# Fitting an antibody to the helical face of a DUF1330 protein

The surface this antibody covers, on a DUF1330 domain-containing protein from Pantoea, is a helical stretch with a strand and loops beside it. The helical part mixes acidic side chains with alanines, offering both charged partners and flat places to pack. Its neighbouring surface is more hydrophobic and aromatic.

Target sequence: MSAYVVFIRDNTLNDDEMAIYAEKAGQARGDHPITPLAFYGELETLEGQEAEGVVILEFPTREAAHAWYDSPEYQAAKVHRLKGANYRAILVQGVDK

Starting antibody Fv: VH: EVQLQQSGPDLVKPGASVKISCKTSGYTFIYSKLHWVKQSHGKSLEWIGGIYLQGTVASYNQKFKDKATMTVDKSSSTGYMELRSLTSEDSAVYYCTRKFLYEYLLKSKTYWGQGTLVTVSS VL: DIQMTQTTSSLSASLGDRVTITCSASQGIKRFLNWYQQKPDGTVKLLIYYADQLKSGVPSRFSGSGSGTDYSLTISNLEPEDIATYYCQQYDSDSLTFGGGTKLEIK

Predicted complex (target, then binder):
């Protein structure tokens, strides 16, 4: 059963911190089984609060998603993300196929 | 395909300055870092520095800290590198290269400019 | 700075050959290594990133391998268009460095 991590950037606070986050997060994959499904593509808010950007990552399991998110490399990147922007980060279980 | 278009060749006098432009575009502009690379005739590639295309942060090779200044004009999607106090040792081809910061989460989107020849002569 | 060494500065090979170009780092670089091809006209292209990932559009006869300090680029079934100089480059540190290059010539 696939699991998904959805990042919704609501607003940017610090462009410099976001740039550092991008570089560190881009290097934090290692051997984690991440499949990007959407990655800050052009978006349109159909209803509700506007978002600046959306990332959707697919993992083979919830445990794989946690292993990546809790990794030392991603946690080091996350420090800059939290200084750089307001996000919602949501892990959700996929459906049966 | 993303292309990086650099300004044309420059012939300059010792002691002068030159400013090289690198125009780029594309979906991932702000999620990229623009690097500048020097290649003297017949020699290897040498990293000068890199500047994020988001924000204001740049990092420089210590060798070039007092020689080069990198800037970005986001409205025109153009990076610049100024070389100052030119000597004959600065005669080289200068490349810009754009590296996508999320490359191994996504496929790489690294591209190189065509190079700009700078010739410093008396 | 992390020093990148390509001990072979030039290589001659015949069409159809398999060639291997090596690159070593002065310290471990966690597979953060690119391979570039520079054609005689000065055109530079990325071939391999993250040690072994083939950039889209690059022929599958190119492959990369390695970890820690030791990395290699392999070209199988050498073709005339492969005449070029090949550079490794690390990006583990903020101060990027290139190898000295390996010039490949066809006999």
């Amino acid at each position: 059963m696939s699991a998904y991590v959805v990042f919704i950037r609501d607003n940017t606070l610090n462009d410099d911190e976001m740039a550092i986050y991008a570089e560190k997060a881009g290097q934090a994959r290692g051997d984690h089984p991440i499949t990007p499904l959407a990655f800050y593509g052009e978006l349109e808010t159909l209803e509700g609060q506007e978002a600046e950007g959306v990332v959707i990552l697919e993992f083979p399991t919830r445990e794989a998603a946690h292993a990546w998110y809790d990794s030392p490399e991603y946690q080091a990147a996350k420090v800059h993300r939290l200084k750089g922007a307001n996000y919602r980060a949501i892990l959700v279980q996929g459906v049966d196929k | 395909e993303v292309q990086l278009q650099q300004s044309g060749p420059d012939l300059v006098k010792p002691g002068a300055s030159v400013k090289i432009s690198c125009k780029t575009s594309g979906y991932t502009f702000i999620y990229s870092k623009l690097h500048w690379v020097k290649q003297s005739h017949g020699k290897s590639l040498e990293w000068i520095g890199g500047i994020y295309l988001q924000g204001t942060v740049a990092s420089y090779n210590q060798k070039f800290k007092d020689k080069a200044t990198m800037t970005v004009d986001k409205s025109s999607s153009t990076g610049y590198m100024e070389l100052r106090s030119l000597t004959s040792e600065d005669s080289a081809v200068y490349y810009c290269t754009r590296k996508f910061l999320y490359e191994y989460l996504l496929k790489s989107k690294t591209y190189w400019g065509q190079g700009t020849l700078v010739t410093v002569s008396s | 700075d992390i020093q990148m060494t390509q001990t072979t500065s030039s290589l001659s090979a015949s069409l159809g050959d398999r060639v291997t170009i090596t690159c070593s780092a002065s310290q471990g670089i966690k597979r953060f290594l690119n391979w570039y091809q520079q054609k005689p006209d000065g055109t530079v292209k990325l071939l391999i990133y993250y040690a072994d990932q083939l950039k889209s559009g690059v022929p599958s006869r190119f492959s990369g391998s390695g970890s820690g300090t030791d990395y290699s680029l392999t070209i199988s079934n050498l073709e005339p268009e492969d005449i070029a100089t090949y550079y490794c480059q690390q990006y583990d540190s903020d101060s990027l460095t290139f190898g000295g290059g390996t010039k490949l010539e066809i006999k």

Numbering runs sequentially along each chain and follows no antibody scheme. All structures and outcomes here are a model's predictions, and none has been measured. Each round makes one replacement in the working design, the best so far, which at first is the starting Fv.

## Round 1: heavy-chain Y31->T

Heavy-chain Y31, in CDR-H1, hydrogen-bonds to target R9 and rests against target Y40. With threonine there, predicted binding is much weaker, and tyrosine stays. The variant cannot be placed reliably on the target. Threonine keeps a hydroxyl but probably lacks the reach and packing surface of the ring.

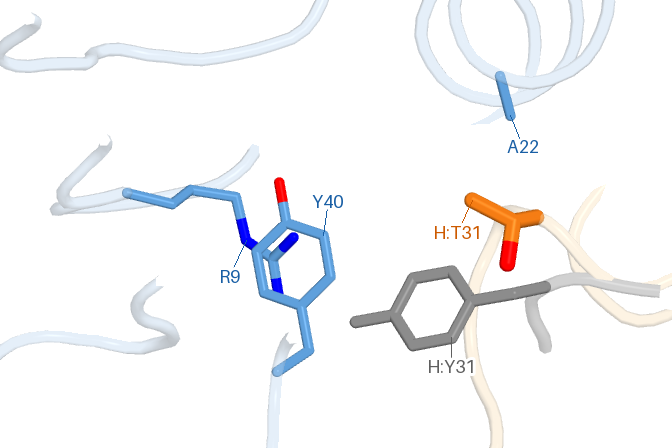
Heavy-chain Y31->T, with the old side chain in gray, the new one in orange and target R9, A22 and Y40 in blue. Here and below, any dashes link polar atoms that lie close in one sampled model; the description keeps to bonds found in a majority of the models.

## Round 2: heavy-chain Y31->F

Phenylalanine keeps the ring that meets target Y40 and removes the hydroxyl that bonds to target R9. Predicted affinity decreases, though less than with threonine, and the replacement is dropped. The new ring still lies against Y40, but the hydrogen bond is gone, suggesting that ring and hydroxyl both contribute.

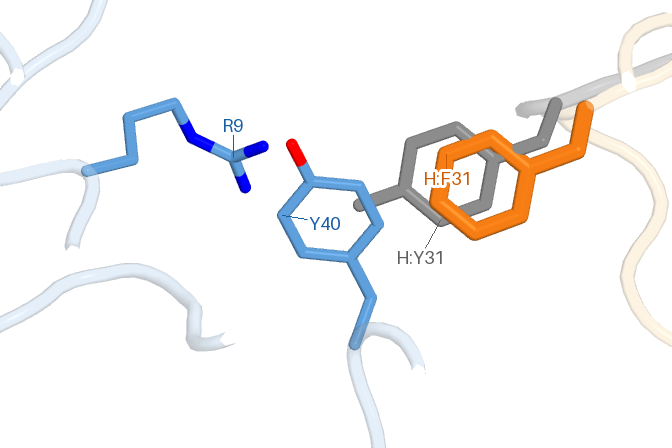
Heavy-chain Y31->F beside target R9 and Y40.

## Round 3: light-chain F32->R

Light-chain F32, in CDR-L1, leans on target Q27. The arginine variant is far less likely to bind, by the model, and is set aside. Arginine still touches Q27 and even hydrogen-bonds to its backbone, so the contacts do not explain the loss. The cost of partly burying a charge is one possibility.

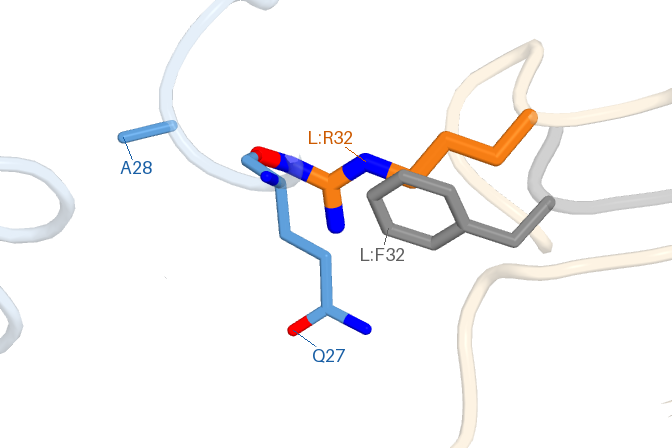
Light-chain F32->R with target Q27 and A28.

## Round 4: heavy-chain Q54->N

In CDR-H2, heavy-chain Q54 lies against target D15 and hydrogen-bonds to it. Asparagine offers the same amide on a side chain one methylene shorter. Predicted affinity decreases sharply, so glutamine remains. No dependable binding geometry emerges; perhaps the shorter amide cannot reach the aspartate.

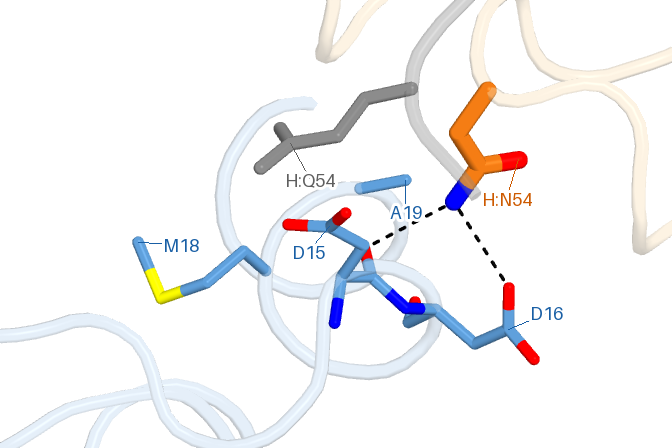
Heavy-chain Q54->N near target D15, D16, M18 and A19.

## Round 5: heavy-chain Y52->I

Heavy-chain Y52, also in CDR-H2, covers target A19, I20 and E23 and hydrogen-bonds to that glutamate. Predicted binding is weaker with isoleucine, which is not kept. It reaches only A19. A broad ring with a polar tip seems better suited to this partly hydrophobic, partly acidic patch of helix.

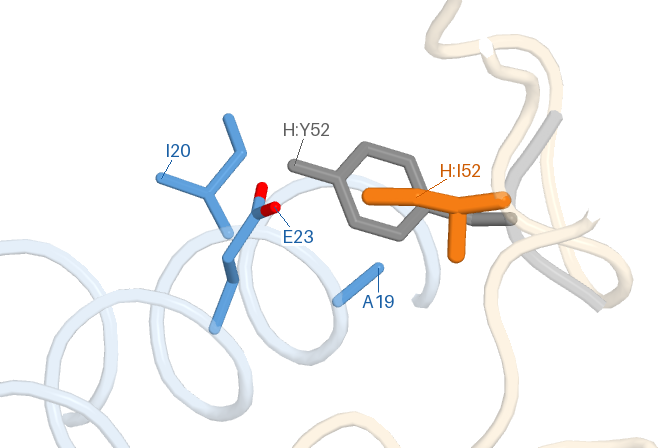
Heavy-chain Y52->I against target A19, I20 and E23.

## Round 6: heavy-chain G55->H

Heavy-chain G55, in CDR-H2, only grazes target D15 and D16. Histidine puts a ring where there was no side chain. By the model, this design is much less likely to bind, and glycine stays. Its placement is uncertain, but crowding or a strained loop backbone could be responsible.

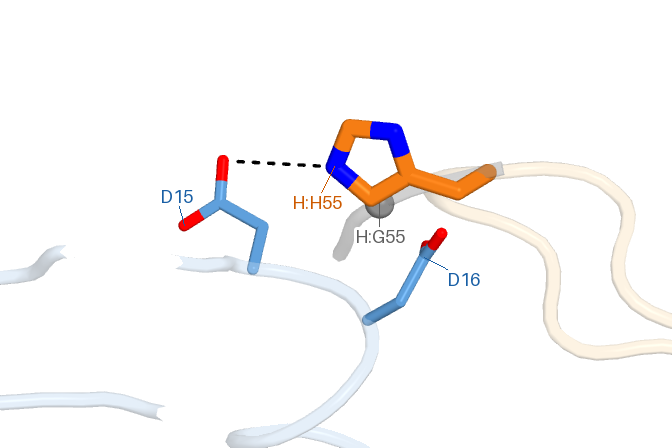
Heavy-chain G55->H next to target D15 and D16.

## Round 7: heavy-chain G55->N

The same glycine, at the edge of target D15 and D16, now becomes asparagine. Predicted binding is much weaker, with no trustworthy arrangement of the complex, and the working design stands. Asparagine often tolerates backbone angles typical of glycine, so the result hints that space matters here.

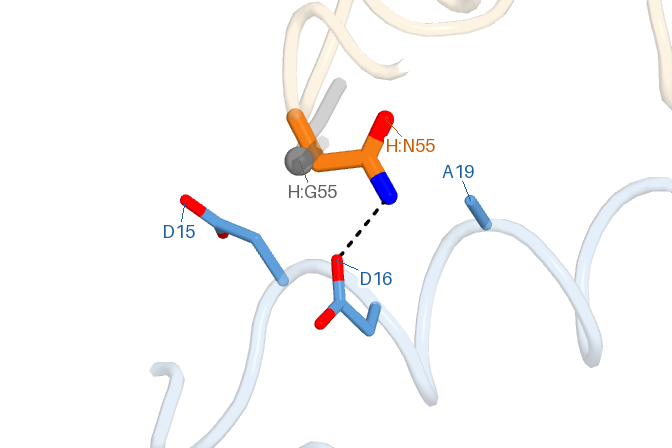
Heavy-chain G55->N with target D15, D16 and A19.

## Round 8: light-chain F32->H

Histidine replaces the light-chain phenylalanine on target Q27 with a smaller, more polar ring. Predicted affinity is essentially unchanged, and phenylalanine is retained. Histidine makes no persistent target contact, so this packing appears dispensable. Arginine's penalty therefore probably comes from its own charge or length.

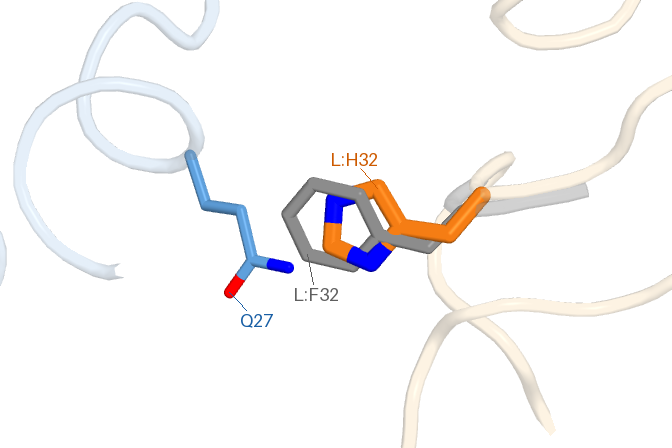
Light-chain F32->H beside target Q27.

## Round 9: heavy-chain K33->D

Heavy-chain K33, in CDR-H1, forms a salt bridge with target E23, and aspartate reverses its charge. The result is a large decrease in predicted affinity, so lysine stays. The model finds no convincing fit for the variant. Most likely an attraction has become a repulsion, facing a helix that is already acidic.

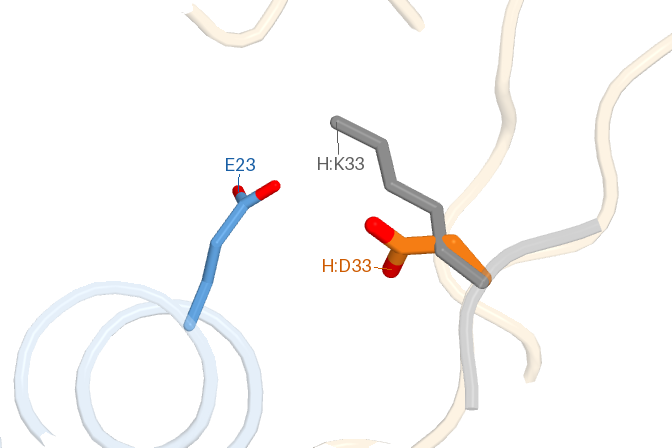
Heavy-chain K33->D laid onto the earlier design's pose, with target E23.

## Round 10: heavy-chain Y31->I

Isoleucine puts a branched aliphatic group in place of the tyrosine that meets target R9 and Y40. Predicted binding is far weaker, and the replacement is discarded. The new side chain sits on target M18, A19 and A22 instead. Both isoleucine and threonine fare worse than phenylalanine, which points to a preference for an aromatic ring over a beta-branched residue.

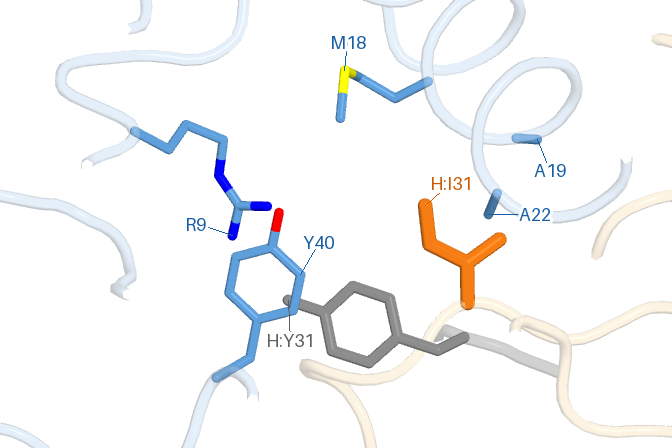
Heavy-chain Y31->I among target R9, M18, A19, A22 and Y40.

## Round 11: heavy-chain G55->L

Leucine adds hydrophobic bulk at the glycine that brushes target D15 and D16. The variant is far less likely to bind, by the model, and is dropped. Its position on the target is unresolved. A ring, an amide and a hydrocarbon all fare alike, suggesting that this loop position accommodates side chains poorly.

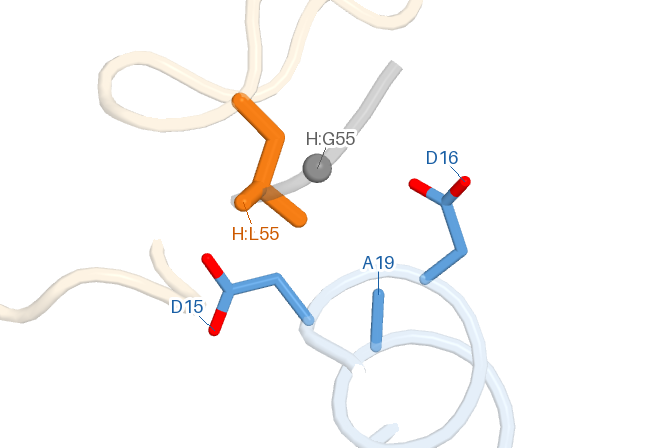
Heavy-chain G55->L near target D15, D16 and A19.

## Round 12: heavy-chain V57->A

Heavy-chain V57, in CDR-H2, rests on target D16. Trimming it to alanine leaves predicted binding about the same, and the working design keeps valine. Alanine hydrogen-bonds to D16 through its backbone. Either that offsets the lost packing, or the valine side chain contributes little.

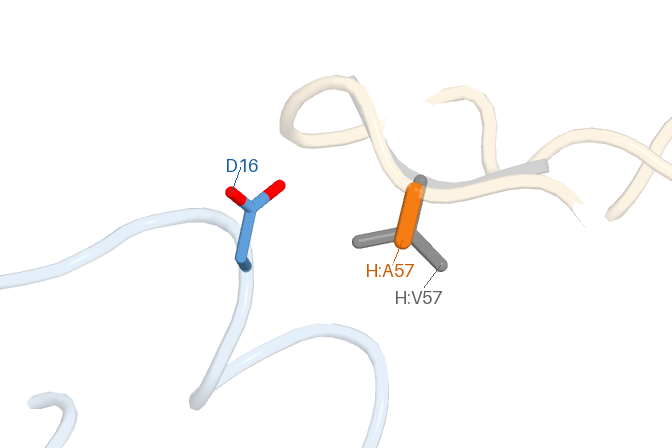
Heavy-chain V57->A beside target D16.

## Round 13: heavy-chain L105->I

Heavy-chain L105, in CDR-H3, nestles against target R29, I34 and F39. Isoleucine has the same size but branches closer to the backbone. Predicted affinity increases, and the replacement enters the working design.

I105 keeps target F39 and now meets target P36. Its neighbour, heavy-chain Y104, gives up a backbone hydrogen bond to target R29, but gains packing against target H32 and I34 and a hydrogen bond to the H32 backbone. The benefit plausibly comes from reseating this part of CDR-H3 on the hydrophobic strand and adjoining loop.

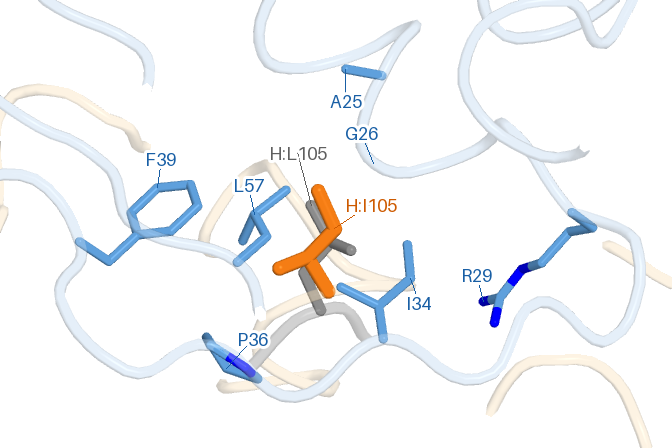
Heavy-chain L105->I with nearby target residues, including R29, I34, P36 and F39.

## Round 14: light-chain K55->Q

Light-chain K55, in CDR-L2, has no lasting contact with the target. Glutamine removes its positive charge while staying polar. Predicted binding is stronger, and this replacement is carried forward too.

Glutamine makes no regular target contact either, although heavy-chain F29 now touches target Y40. Local contacts cannot account for the gain, which may reflect altered electrostatics or loop positioning.

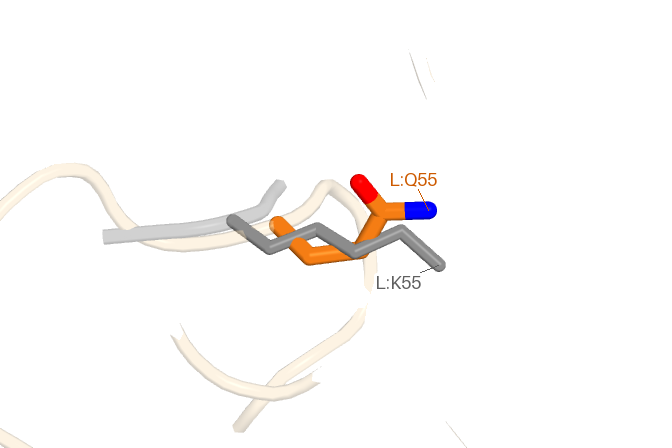
Light-chain K55->Q, with no target residue close enough to draw.

## Round 15: heavy-chain Y31->W

In the current working design, heavy-chain Y31 has different partners from those it started with: it lies along target D15, M18, A19 and A22 and hydrogen-bonds to D15. With tryptophan, the design is about as likely to bind, by the model, so tyrosine stays.

The indole covers the same residues without the hydrogen bond, consistent with a preference for aromatics. The antibody also shifts. Heavy-chain E103 comes against target Y21, A22 and A25, while heavy-chain Y102 loses its packing with Y21 and A22 and its backbone-to-backbone hydrogen bond with A22. These exchanges may roughly cancel.

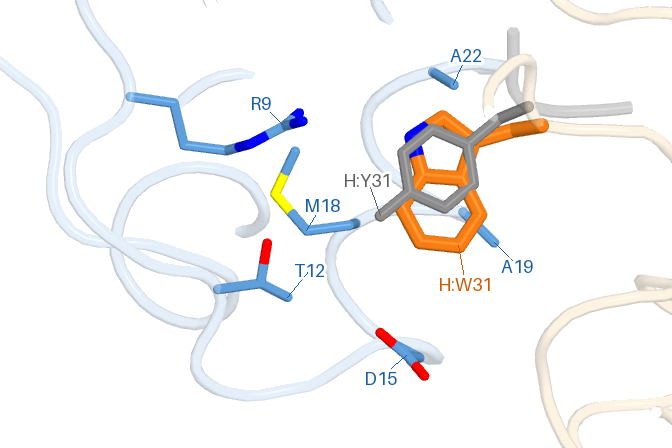
Heavy-chain Y31->W with target R9, T12, D15, M18, A19 and A22.

## Round 16: heavy-chain L101->D

Heavy-chain L101, in CDR-H3, presses on target A22 and E23. When it becomes aspartate, predicted affinity decreases steeply, and leucine is retained. The variant has no well-defined placement. A carboxylate here would presumably sacrifice hydrophobic packing and repel E23, echoing the result at heavy-chain K33.

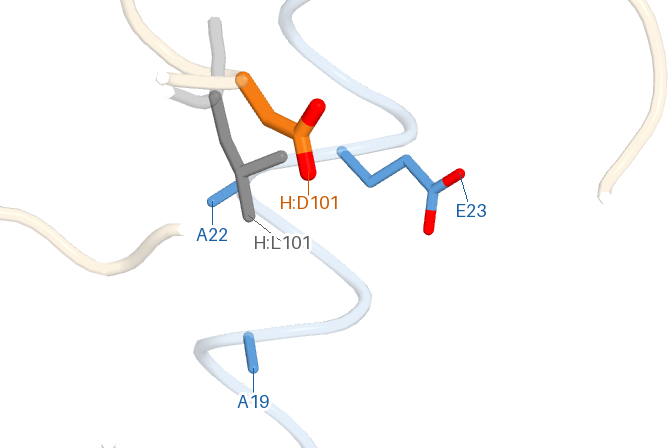
Heavy-chain L101->D near target A19, A22 and E23.

## Round 17: heavy-chain K109->D

Heavy-chain K109, further along CDR-H3, makes no consistent contact with the target. Aspartate reverses its charge. Predicted binding is stronger, and the working design takes the replacement.

D109 has no stable target partner either, but the antibody shifts. Heavy-chain E103 settles on target Y21, A22 and A25, and heavy-chain Y102 releases Y21 and A22, including the backbone hydrogen bond. The same exchange brings no gain in round 15, so it is not a sufficient explanation. An indirect effect of charge on the loop is possible.

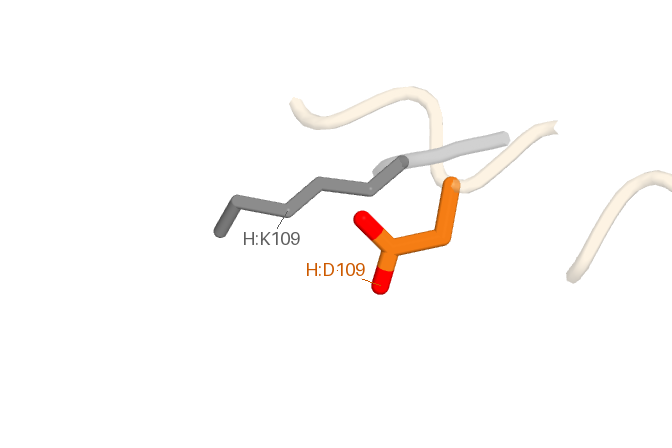
Heavy-chain K109->D, with no target residue near enough to show.

## The resulting design

The best design combines heavy-chain L105->I, light-chain K55->Q and heavy-chain K109->D. Its predicted binding is much stronger than that of the starting Fv, and the interface is modelled with confidence.

Final sequence: VH: EVQLQQSGPDLVKPGASVKISCKTSGYTFIYSKLHWVKQSHGKSLEWIGGIYLQGTVASYNQKFKDKATMTVDKSSSTGYMELRSLTSEDSAVYYCTRKFLYEYILKSDTYWGQGTLVTVSS VL: DIQMTQTTSSLSASLGDRVTITCSASQGIKRFLNWYQQKPDGTVKLLIYYADQLQSGVPSRFSGSGSGTDYSLTISNLEPEDIATYYCQQYDSDSLTFGGGTKLEIK

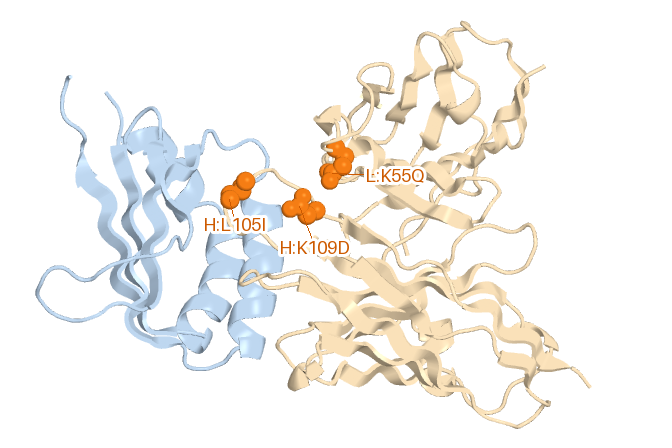
The whole final complex, with the target in pale blue, the antibody in pale orange and side chains that differ from the start as orange spheres.

## What this target wants from a binder

Along the target helix, the predictions favor aromatic packing with polar partners for the acids. Heavy-chain position 31 prefers tyrosine or tryptophan, and heavy-chain Y52 supplies both a ring and a hydroxyl. Target E23 is well served by that hydroxyl, the positive charge of heavy-chain K33 and the hydrophobic side chain of heavy-chain L101. Near target D15 and D16, the favored heavy-chain residues are G55 and Q54, although Q54 is tested only in the starting design and is not among the final contacts.

On the strand, the predictions favor isoleucine over leucine at heavy-chain 105, against target P36 and F39. In the final model, heavy-chain Y104 sits among target F7, Y21, F39, V55, L57 and W68 and hydrogen-bonds to Y21, a setting that looks suited to a large aromatic. Light-chain Y50 and Y91 engage target D31 and Q27, respectively. These tyrosines are never replaced, so their importance is inferred from structure alone.

Heavy-chain 57 tolerates alanine, and light-chain 32 tolerates histidine. Outside the direct contacts, the predictions favor glutamine at light-chain 55 and aspartate at heavy-chain 109 over the original lysines. They argue against acids facing target E23, beta-branched residues at heavy-chain 31 or 52, added bulk at heavy-chain 55 and arginine at light-chain 32.